# Side-chain swaps in an antibody Fv against a bacterial TusA family sulfurtransferase

The target was a bacterial sulfurtransferase of the TusA family.

Target sequence: MSSKDQTDSVKTAPSPSVEAATLVPDVRLDAGLSGCGELTLLIFQAMKQLAPGQTLEVLAYDLAASVDIPAWCRQTRNSLLITDLATRPQRFVIQKQR

Starting Fv, numbered sequentially along each chain: VH: QVQLQQSRAELARPGASVKMSCKASGYTFDIYLIQWVKQRPGQALEWIGYILNVGDFTKNNQKFKDKATLTADKSSSTAYMQLSSLTSDDSAVYYCARHYSSDLYWGQGTTLTVSS VL: DIVLTQSPAILSVTPGDSVSLSCRASQSIRSFLHWYQQRSHESPRLLITYASTLQSGIPSRFSGNGSGTDFTLNINSVETEDFGMYFCQQSSSYPLTFGGGTKLEIK

The two are predicted to dock like this:
């Protein structure tokens, strides 16, 4: 019985070392060496490829992404599900709401 | 494993148009940028613009706004650049490049010769 | 447009020498400066991103430093395969621009 099929209805937000809820994104964007002003434009264009409820993974090399992407998600009312600032490039997962 | 294969060398007359291609393989991302760069013999690189591989968003260097038109076909993983109203100044090697991970992968270049 | 000025235009050295190549921006580009090598008749090769990040597969004798407007590419103990052109490129603002290059040649 090595299955990880646990019904964790009470599970809180993942702690740093927990991988119990692995998210597989529907679409992946590599933003390249784009500066911060371009990053949100690229995310906007990529989101056009998604249906509501689908997820976009964004790899961002500009360190300002840690400020710009959360702000963009709030302004556009899209959900920021994952923020991984410890990796290079930084990794973000956004869920399209509408 | 990422590769960019560019179309063959072109020879053209002044005033003509040419369309060159850049086919990406080794794909690991659904949406990425294809950059286009010009290099005349013995000269520095000039950035022409980029296009998203999904074909409907570009950013162009104003210097090339009326010279180069960028398009892409996601289904064939191919980006295109059309150069119009050719002059001898358009004789150069043209590169496409793609970001992958923290690296930039280059095509082998397409040489354009515009004979006067 | 942001102008990148590289110096010297030509640097003649003997293998084993250590060299520094300069790139100066006409305005602050923070650390959005990248270095390329181009050998004769080849496509450019990315060496350094964001002023100081060494790319995978690039020998550790290459290093970069700087921020703002002044940037340096260092080659410690030049090897024969290092001769060729070196370009800096900025991605701080559009249009993206390249420096005029430094030719590293054998003395």
């Amino acid at each position: 019985m090595s299955s990880k099929d646990q019904t964790d209805s009470v599970k809180t937000a993942p702690s740093p070392s927990v991988e119990a809820a692995t998210l597989v994104p529907d679409v992946r964007l590599d933003a390249g060496l784009s500066g911060c002003g371009e990053l949100t434009l690229l995310i906007f264009q990529a989101m056009k490829q998604l249906a509501p409820g689908q997820t976009l993974e964004v790899l961002a090399y500009d360190l300002a992404a840690s400020v710009d992407i959360p702000a963009w998600c709030r302004q556009t009312r899209n959900s920021l599900l994952i923020t991984d600032l410890a990796t290079r490039p930084q990794r973000f997962v956004i869920q399209k709401q509408r | 494993q990422v590769q960019l294969q560019q179309s063959r060398a072109e020879l053209a007359r002044p005033g003509a148009s040419v369309k060159m291609s850049c086919k990406a393989s080794g794909y690991t991302f659904d949406i990425y940028l294809i950059q286009w760069v010009k290099q005349r013999p013995g000269q520095a690189l000039e950035w022409i613009g980029y296009i998203l591989n999904v074909g409907d968003f570009t950013k162009n260097n104003q210097k090339f706004k009326d010279k180069a038109t960028l398009t892409a076909d996601k289904s064939s993983s191919t980006a295109y650049m059309q150069l119009s109203s050719l002059t001898s100044d358009d004789s150069a090697v043209y590169y496409c490049a793609r970001h992958y991970s923290s690296d930039l992968y280059w095509g082998q270049g397409t040489t354009l010769t515009v004979s006067s | 447009d942001i102008v990148l000025t590289q110096s010297p235009a030509i640097l003649s050295v003997t293998p084993g020498d250590s060299v520094s190549l300069s790139c100066r921006a006409s305005q602050s580009i923070r650390s959005f400066l990248h270095w390329y090598q181009q050998r004769s008749h080849e496509s450019p090769r990315l060496l350094i991103t964001y002023a100081s990040t060494l790319q995978s597969g690039i020998p550790s004798r290459f290093s970069g430093n700087g921020s703002g407007t002044d940037f340096t590419l260092n080659i410690n103990s030049v090897e024969t395969e290092d001769f060729g052109m070196y370009f800096c490129q900025q991605s701080s603002s559009y249009p993206l621009t390249f420096g005029g290059g430094t030719k590293l040649e054998i003395k």

All structures and effects described here were predicted rather than measured, and real binding may differ.

## 1. Heavy-chain S101→R and light-chain T53→I

Heavy-chain S101, in CDR-H3, hydrogen-bonded through its backbone to target D30 and Y61, while light-chain T53 bonded to target R88. The model suggested that S101→R with T53→I left affinity about where it was. Arginine kept the bond to D30 alone, and isoleucine rested against R88, so neither lost bond seemed essential. The starting design remained the baseline.

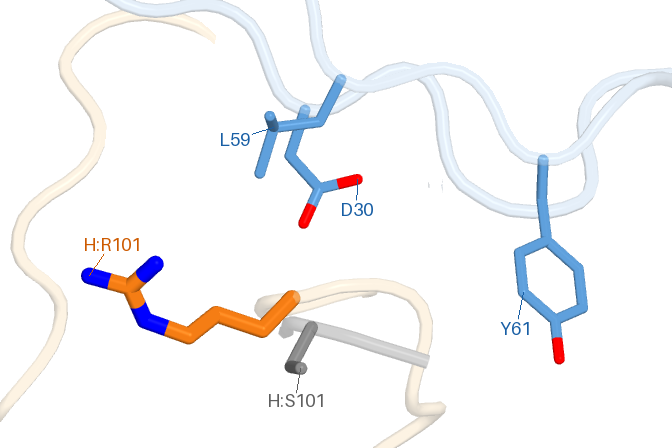
Heavy-chain S101→R beside target D30, L59 and Y61, with the old side chain gray, the new one orange and target residues blue. These views use one predicted model apiece and draw its polar contacts as dashes; the description keeps to bonds found in a majority of the models.

## 2. Heavy-chain F29→P and L52→E

Heavy-chain F29, in CDR-H1, lay across target R28, L29, D30 and L59, and heavy-chain L52 met target L42 and Q45. The predicted effect of F29→P with L52→E was highly unfavorable for binding, and no reliable complex emerged. Proline may have distorted the loop, or glutamate may have placed charge against a hydrophobic patch.

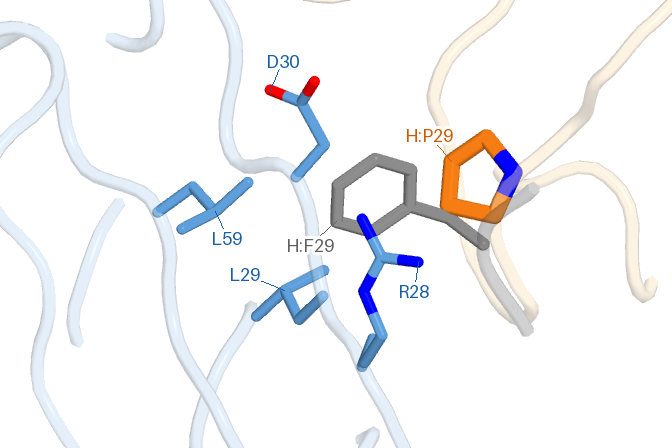
Heavy-chain F29→P with target R28, L29, D30 and L59.

## 3. Heavy-chain V54→H

Heavy-chain V54, in CDR-H2, leaned on target Q49. With V54→H in place, the Fv was expected to bind much as before. Histidine only grazed target Q45 and Q49, suggesting a tolerant position at the rim.

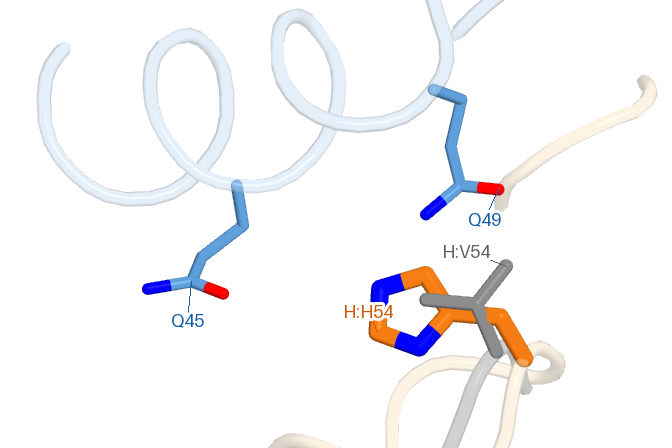
Heavy-chain V54→H near target Q45 and Q49.

## 4. Heavy-chain V54→Y and H99→K

This variant paired V54→Y, beside target Q49, with H99→K, where the heavy-chain histidine lay against target G32 and L33. Together they were a large predicted loss for binding. The model could not place the Fv with confidence. Burying lysine against an uncharged loop was a plausible cause, though the tyrosine could have contributed.

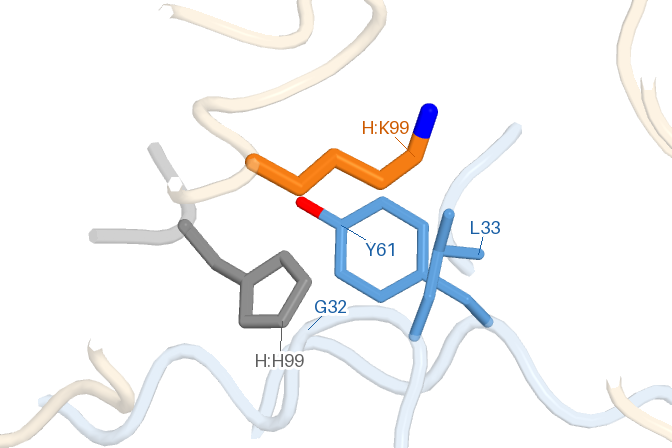
Heavy-chain H99→K with target G32, L33 and Y61.

## 5. Heavy-chain F57→H and light-chain H34→D

Heavy-chain F57 touched target Q45, and light-chain H34 touched target L33. The model suggested that F57→H with H34→D lowered affinity. The new histidine bonded to target E38 and met L41, L42 and Q45, but aspartate scarcely reached L33. Light-chain Y50 also lost target L33 and Y61, and heavy-chain Y50 lost L42. Weaker enclosure of target L33 may have outweighed the gains.

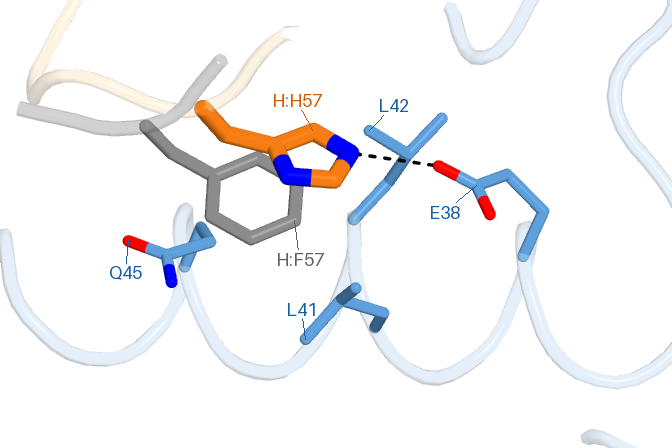
Heavy-chain F57→H among target E38, L41, L42 and Q45.

## 6. Heavy-chain S102→K

Heavy-chain S102 sat against target Y61 and bonded to it through the backbone. The computed effect of S102→K was neutral for binding. Lysine retained the bond and reached target P89, apparently an even exchange for the packing at Y61.

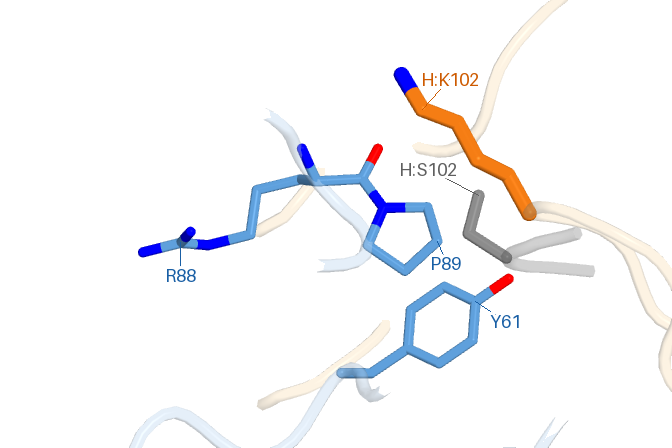
Heavy-chain S102→K near target Y61, R88 and P89.

## 7. Heavy-chain S101→G

Heavy-chain S101 offered its backbone to target D30 and Y61. After S101→G, the Fv was predicted to bind about as tightly as the baseline. Both hydrogen bonds survived, implying that the side chain mattered little here.

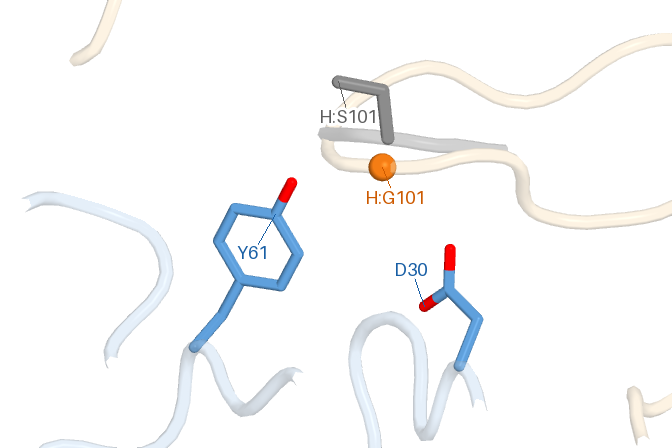
Heavy-chain S101→G beside target D30 and Y61.

## 8. Heavy-chain F29→R

The heavy-chain F29 ring covered target R28, L29, D30 and L59. F29→R was a predicted gain for binding and became the baseline. The pose shifted: the ring's contacts gave way to a bond between the backbones of heavy-chain R29 and target R28. Heavy-chain H99 gained a bond to the backbone of target L33, although heavy-chain S101 lost its bond to target D30. Removing the ring may have let CDR-H1 pair better with the target strand.

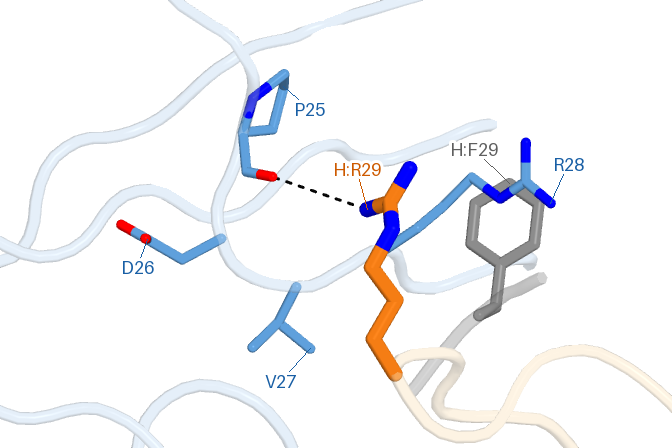
Heavy-chain F29→R by target P25, D26, V27 and R28, with the old binder laid onto the new pose.

## 9. Heavy-chain D30→T

In the new baseline, heavy-chain D30 lay against target R28 and formed a salt bridge with it. The model suggested that D30→T raised affinity, and the swap was carried forward. Threonine kept the packing without the salt bridge, so the contacts did not explain the gain. Its preference for extended backbones may have suited pairing with the target strand.

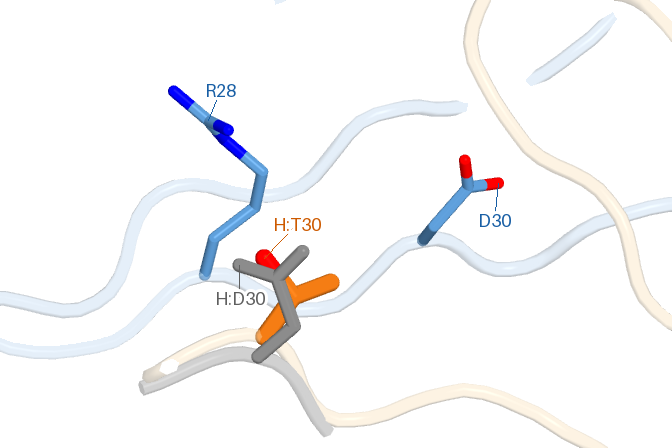
Heavy-chain D30→T with target R28 and D30.

## 10. Heavy-chain Y100→N

Heavy-chain Y100 only brushed target D30. Y100→N was computed to be neutral for binding and was not retained. Asparagine skimmed target D30 and Y61, and heavy-chain S101 regained backbone bonds to both. The aromatic ring appeared dispensable.

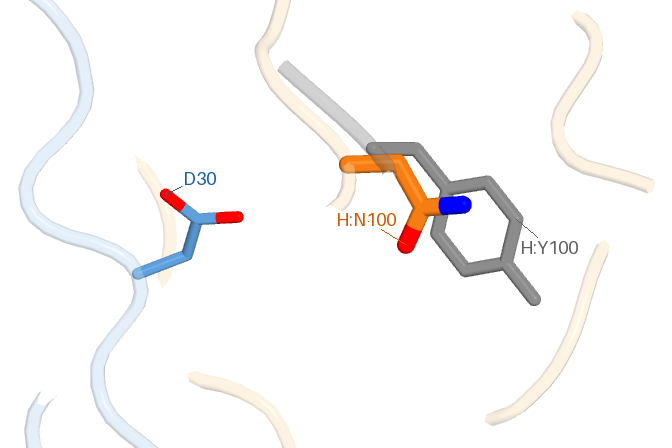
Heavy-chain Y100→N near target D30.

## 11. Heavy-chain R29→S and light-chain F32→H

Heavy-chain R29 now bonded to the backbones of target P25 and R28, while light-chain F32 rested on target C36. With R29→S and F32→H, the Fv was expected to bind as before. Serine made little contact, whereas histidine met and hydrogen-bonded to target D62. Either the two effects canceled or arginine itself was not essential.

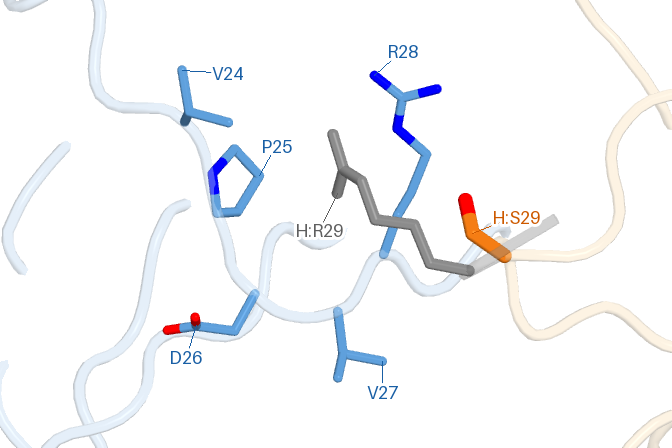
Heavy-chain R29→S along target V24, P25, D26, V27 and R28.

## 12. Light-chain Y94→D

Light-chain Y94, in CDR-L3, lay against target E38. Y94→D was binding-neutral in the prediction. Aspartate made no lasting contact, and heavy-chain H99 lost its bond to target L33. A new bond from light-chain Y50 to the backbone of target S34 may have compensated.

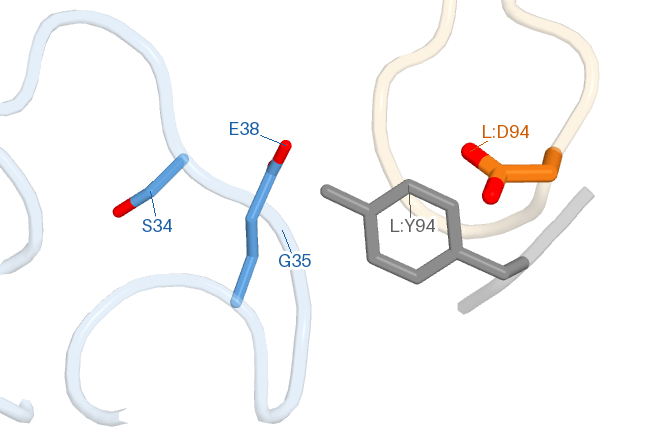
Light-chain Y94→D near target S34, G35 and E38.

## 13. Heavy-chain Y100→N and S102→G

Heavy-chain Y100 still grazed target D30, and heavy-chain S102 now bonded to the backbone of target R88. The model suggested that Y100→N with S102→G increased affinity, and both entered the baseline. The glycine backbone bonded to target Y61. Heavy-chain S101 bonded to target R28 and D30, while heavy-chain H99 traded its bond to target L33 for contact with Y61. Since Y100→N alone had been neutral, glycine probably helped CDR-H3 settle, by itself or with the asparagine.

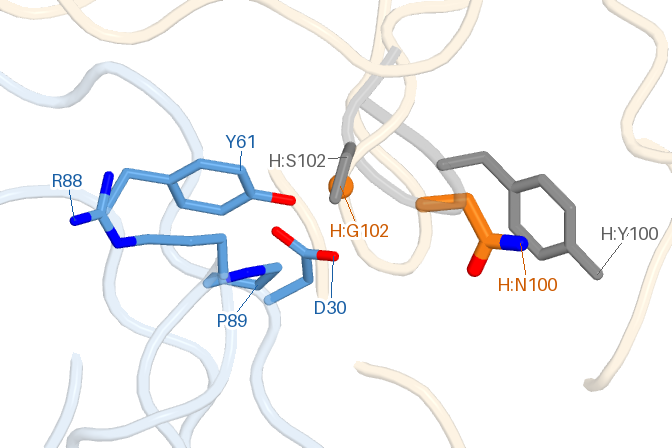
Heavy-chain S102→G and Y100→N with target D30, Y61, R88 and P89.

## 14. Heavy-chain F57→L and light-chain S91→N

Heavy-chain F57 touched target L41 and Q45, and light-chain S91 paired backbone to backbone with target C36. The predicted effect of F57→L with S91→N was neutral for binding. Both positions kept these contacts, and asparagine added bonds to the backbones of target L33 and S34. Packing lost elsewhere, at target A31, L33 and L42, may have offset them.

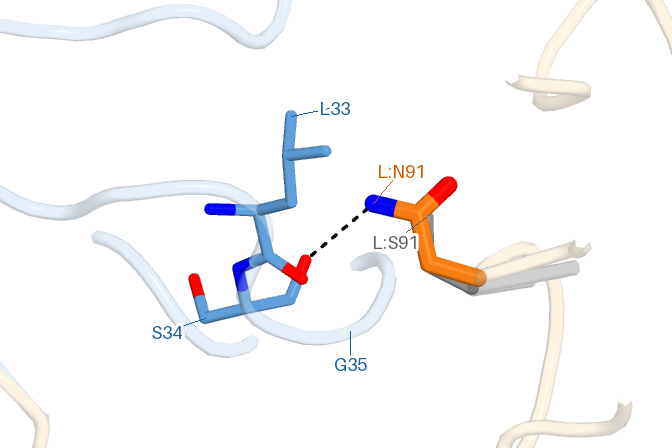
Light-chain S91→N beside target L33, S34 and G35.

## 15. Light-chain Y50→H

Light-chain Y50, in CDR-L2, spanned target L33, Y61 and D62. Once Y50→H was made, the Fv was predicted to bind more loosely. Histidine reached only Y61, and several contacts elsewhere lapsed, although light-chain S91 picked up target L33. The smaller ring seemed unable to bridge the two target loops.

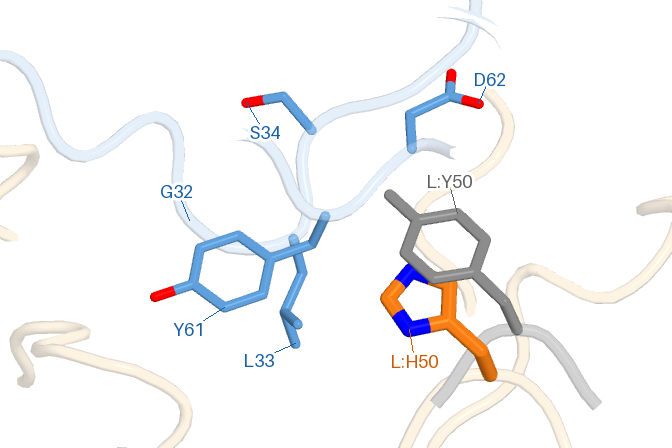
Light-chain Y50→H among target G32, L33, S34, Y61 and D62.

## 16. Heavy-chain V54→Y and light-chain Y50→W

Heavy-chain V54 met target Q49, and light-chain Y50 met target L33, Y61 and D62. V54→Y with Y50→W was a predicted loss for binding. Both new rings kept those partners, but heavy-chain S101 lost target R28, light-chain F32 lost target C36, and light-chain L46 lost target L33. Extra bulk at either site may have displaced neighboring contacts.

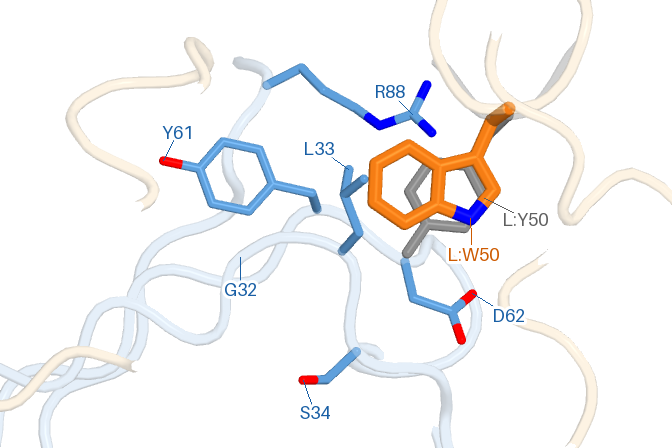
Light-chain Y50→W with target G32, L33, S34, Y61, D62 and R88.

## 17. Heavy-chain I31→A and F57→L

Heavy-chain I31 nestled among target V27, L29, A46 and Q49, pairing its backbone with target R28 and D30. Heavy-chain F57 touched target L41 and Q45. The model suggested that I31→A with F57→L left affinity far lower. Alanine preserved the backbone bonds but packed against L29 only. Leucine kept its contacts and had been tolerated in variant 14, so the emptied pocket between strand and helix was the likelier cause.

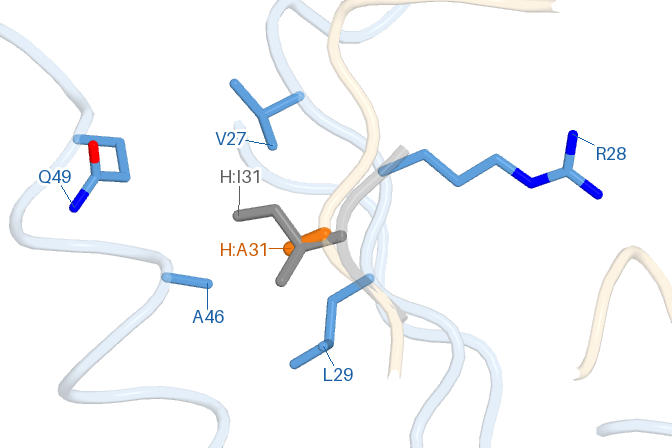
Heavy-chain I31→A among target V27, R28, L29, A46 and Q49.

## 18. Heavy-chain I34→M and light-chain F32→Y

Heavy-chain I34 had no consistent contact with the target, while light-chain F32 lay against target C36 and D62. The computed effect of I34→M with F32→Y was favorable for binding, and both were kept. Tyrosine preserved the packing and added a hydrogen bond to D62, a plausible source of the gain. Methionine made no steady target contact, but an indirect contribution could not be excluded.

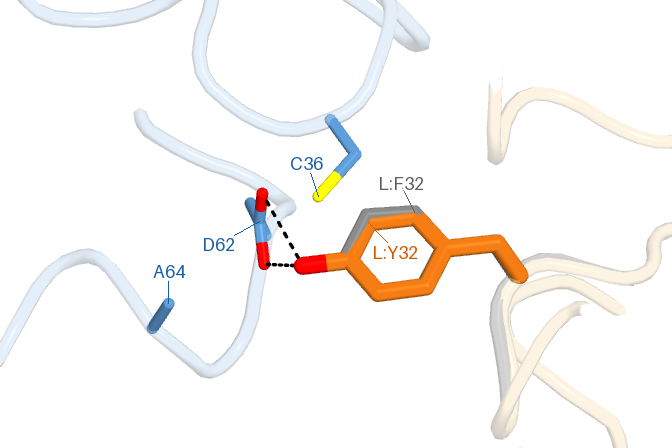
Light-chain F32→Y beside target C36, D62 and A64.

## What the predictions favored

Variant 18 was the best design, with a confidently modelled interface and far better predicted binding than the start. It carried heavy-chain F29→R, D30→T, I34→M, Y100→N and S102→G, and light-chain F32→Y.

Final Fv: VH: QVQLQQSRAELARPGASVKMSCKASGYTRTIYLMQWVKQRPGQALEWIGYILNVGDFTKNNQKFKDKATLTADKSSSTAYMQLSSLTSDDSAVYYCARHNSGDLYWGQGTTLTVSS VL: DIVLTQSPAILSVTPGDSVSLSCRASQSIRSYLHWYQQRSHESPRLLITYASTLQSGIPSRFSGNGSGTDFTLNINSVETEDFGMYFCQQSSSYPLTFGGGTKLEIK

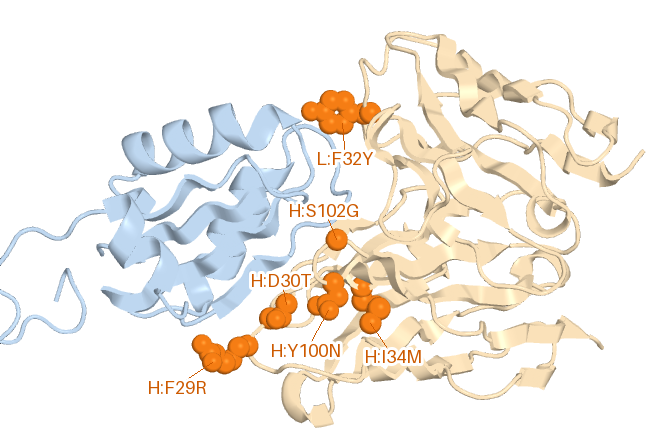
The final complex, with the target pale blue, the binder pale orange and side chains that differ from the start as orange spheres.

The predictions favored a CDR-H1 backbone paired with target R28 and D30, anchored by a branched hydrophobic residue at heavy-chain 31. Arginine was preferred to phenylalanine at heavy-chain 29, and threonine to aspartate at 30. CDR-H3 worked largely through backbone bonds to target D30 and Y61, and did well with N100 and G102 together.

Target L33 was best enclosed by heavy-chain H99 and light-chain H34, L46, T49 and Y50, with the last also reaching target Y61 and D62. Light-chain 32 suited an aromatic ring able to donate a hydrogen bond to D62. On the target helix, hydrophobic heavy-chain residues 33, 52 and 57 covered L41, L42 and Q45, while heavy-chain Y50 and K59 engaged E38.

The changes to avoid were histidine at light-chain 50 and, most probably, a small side chain at heavy-chain 31. Charge at heavy-chain 52 or 99 or light-chain 34, proline at heavy-chain 29, tyrosine at heavy-chain 54 and tryptophan at light-chain 50 were also suspect, although each was tested only alongside another swap.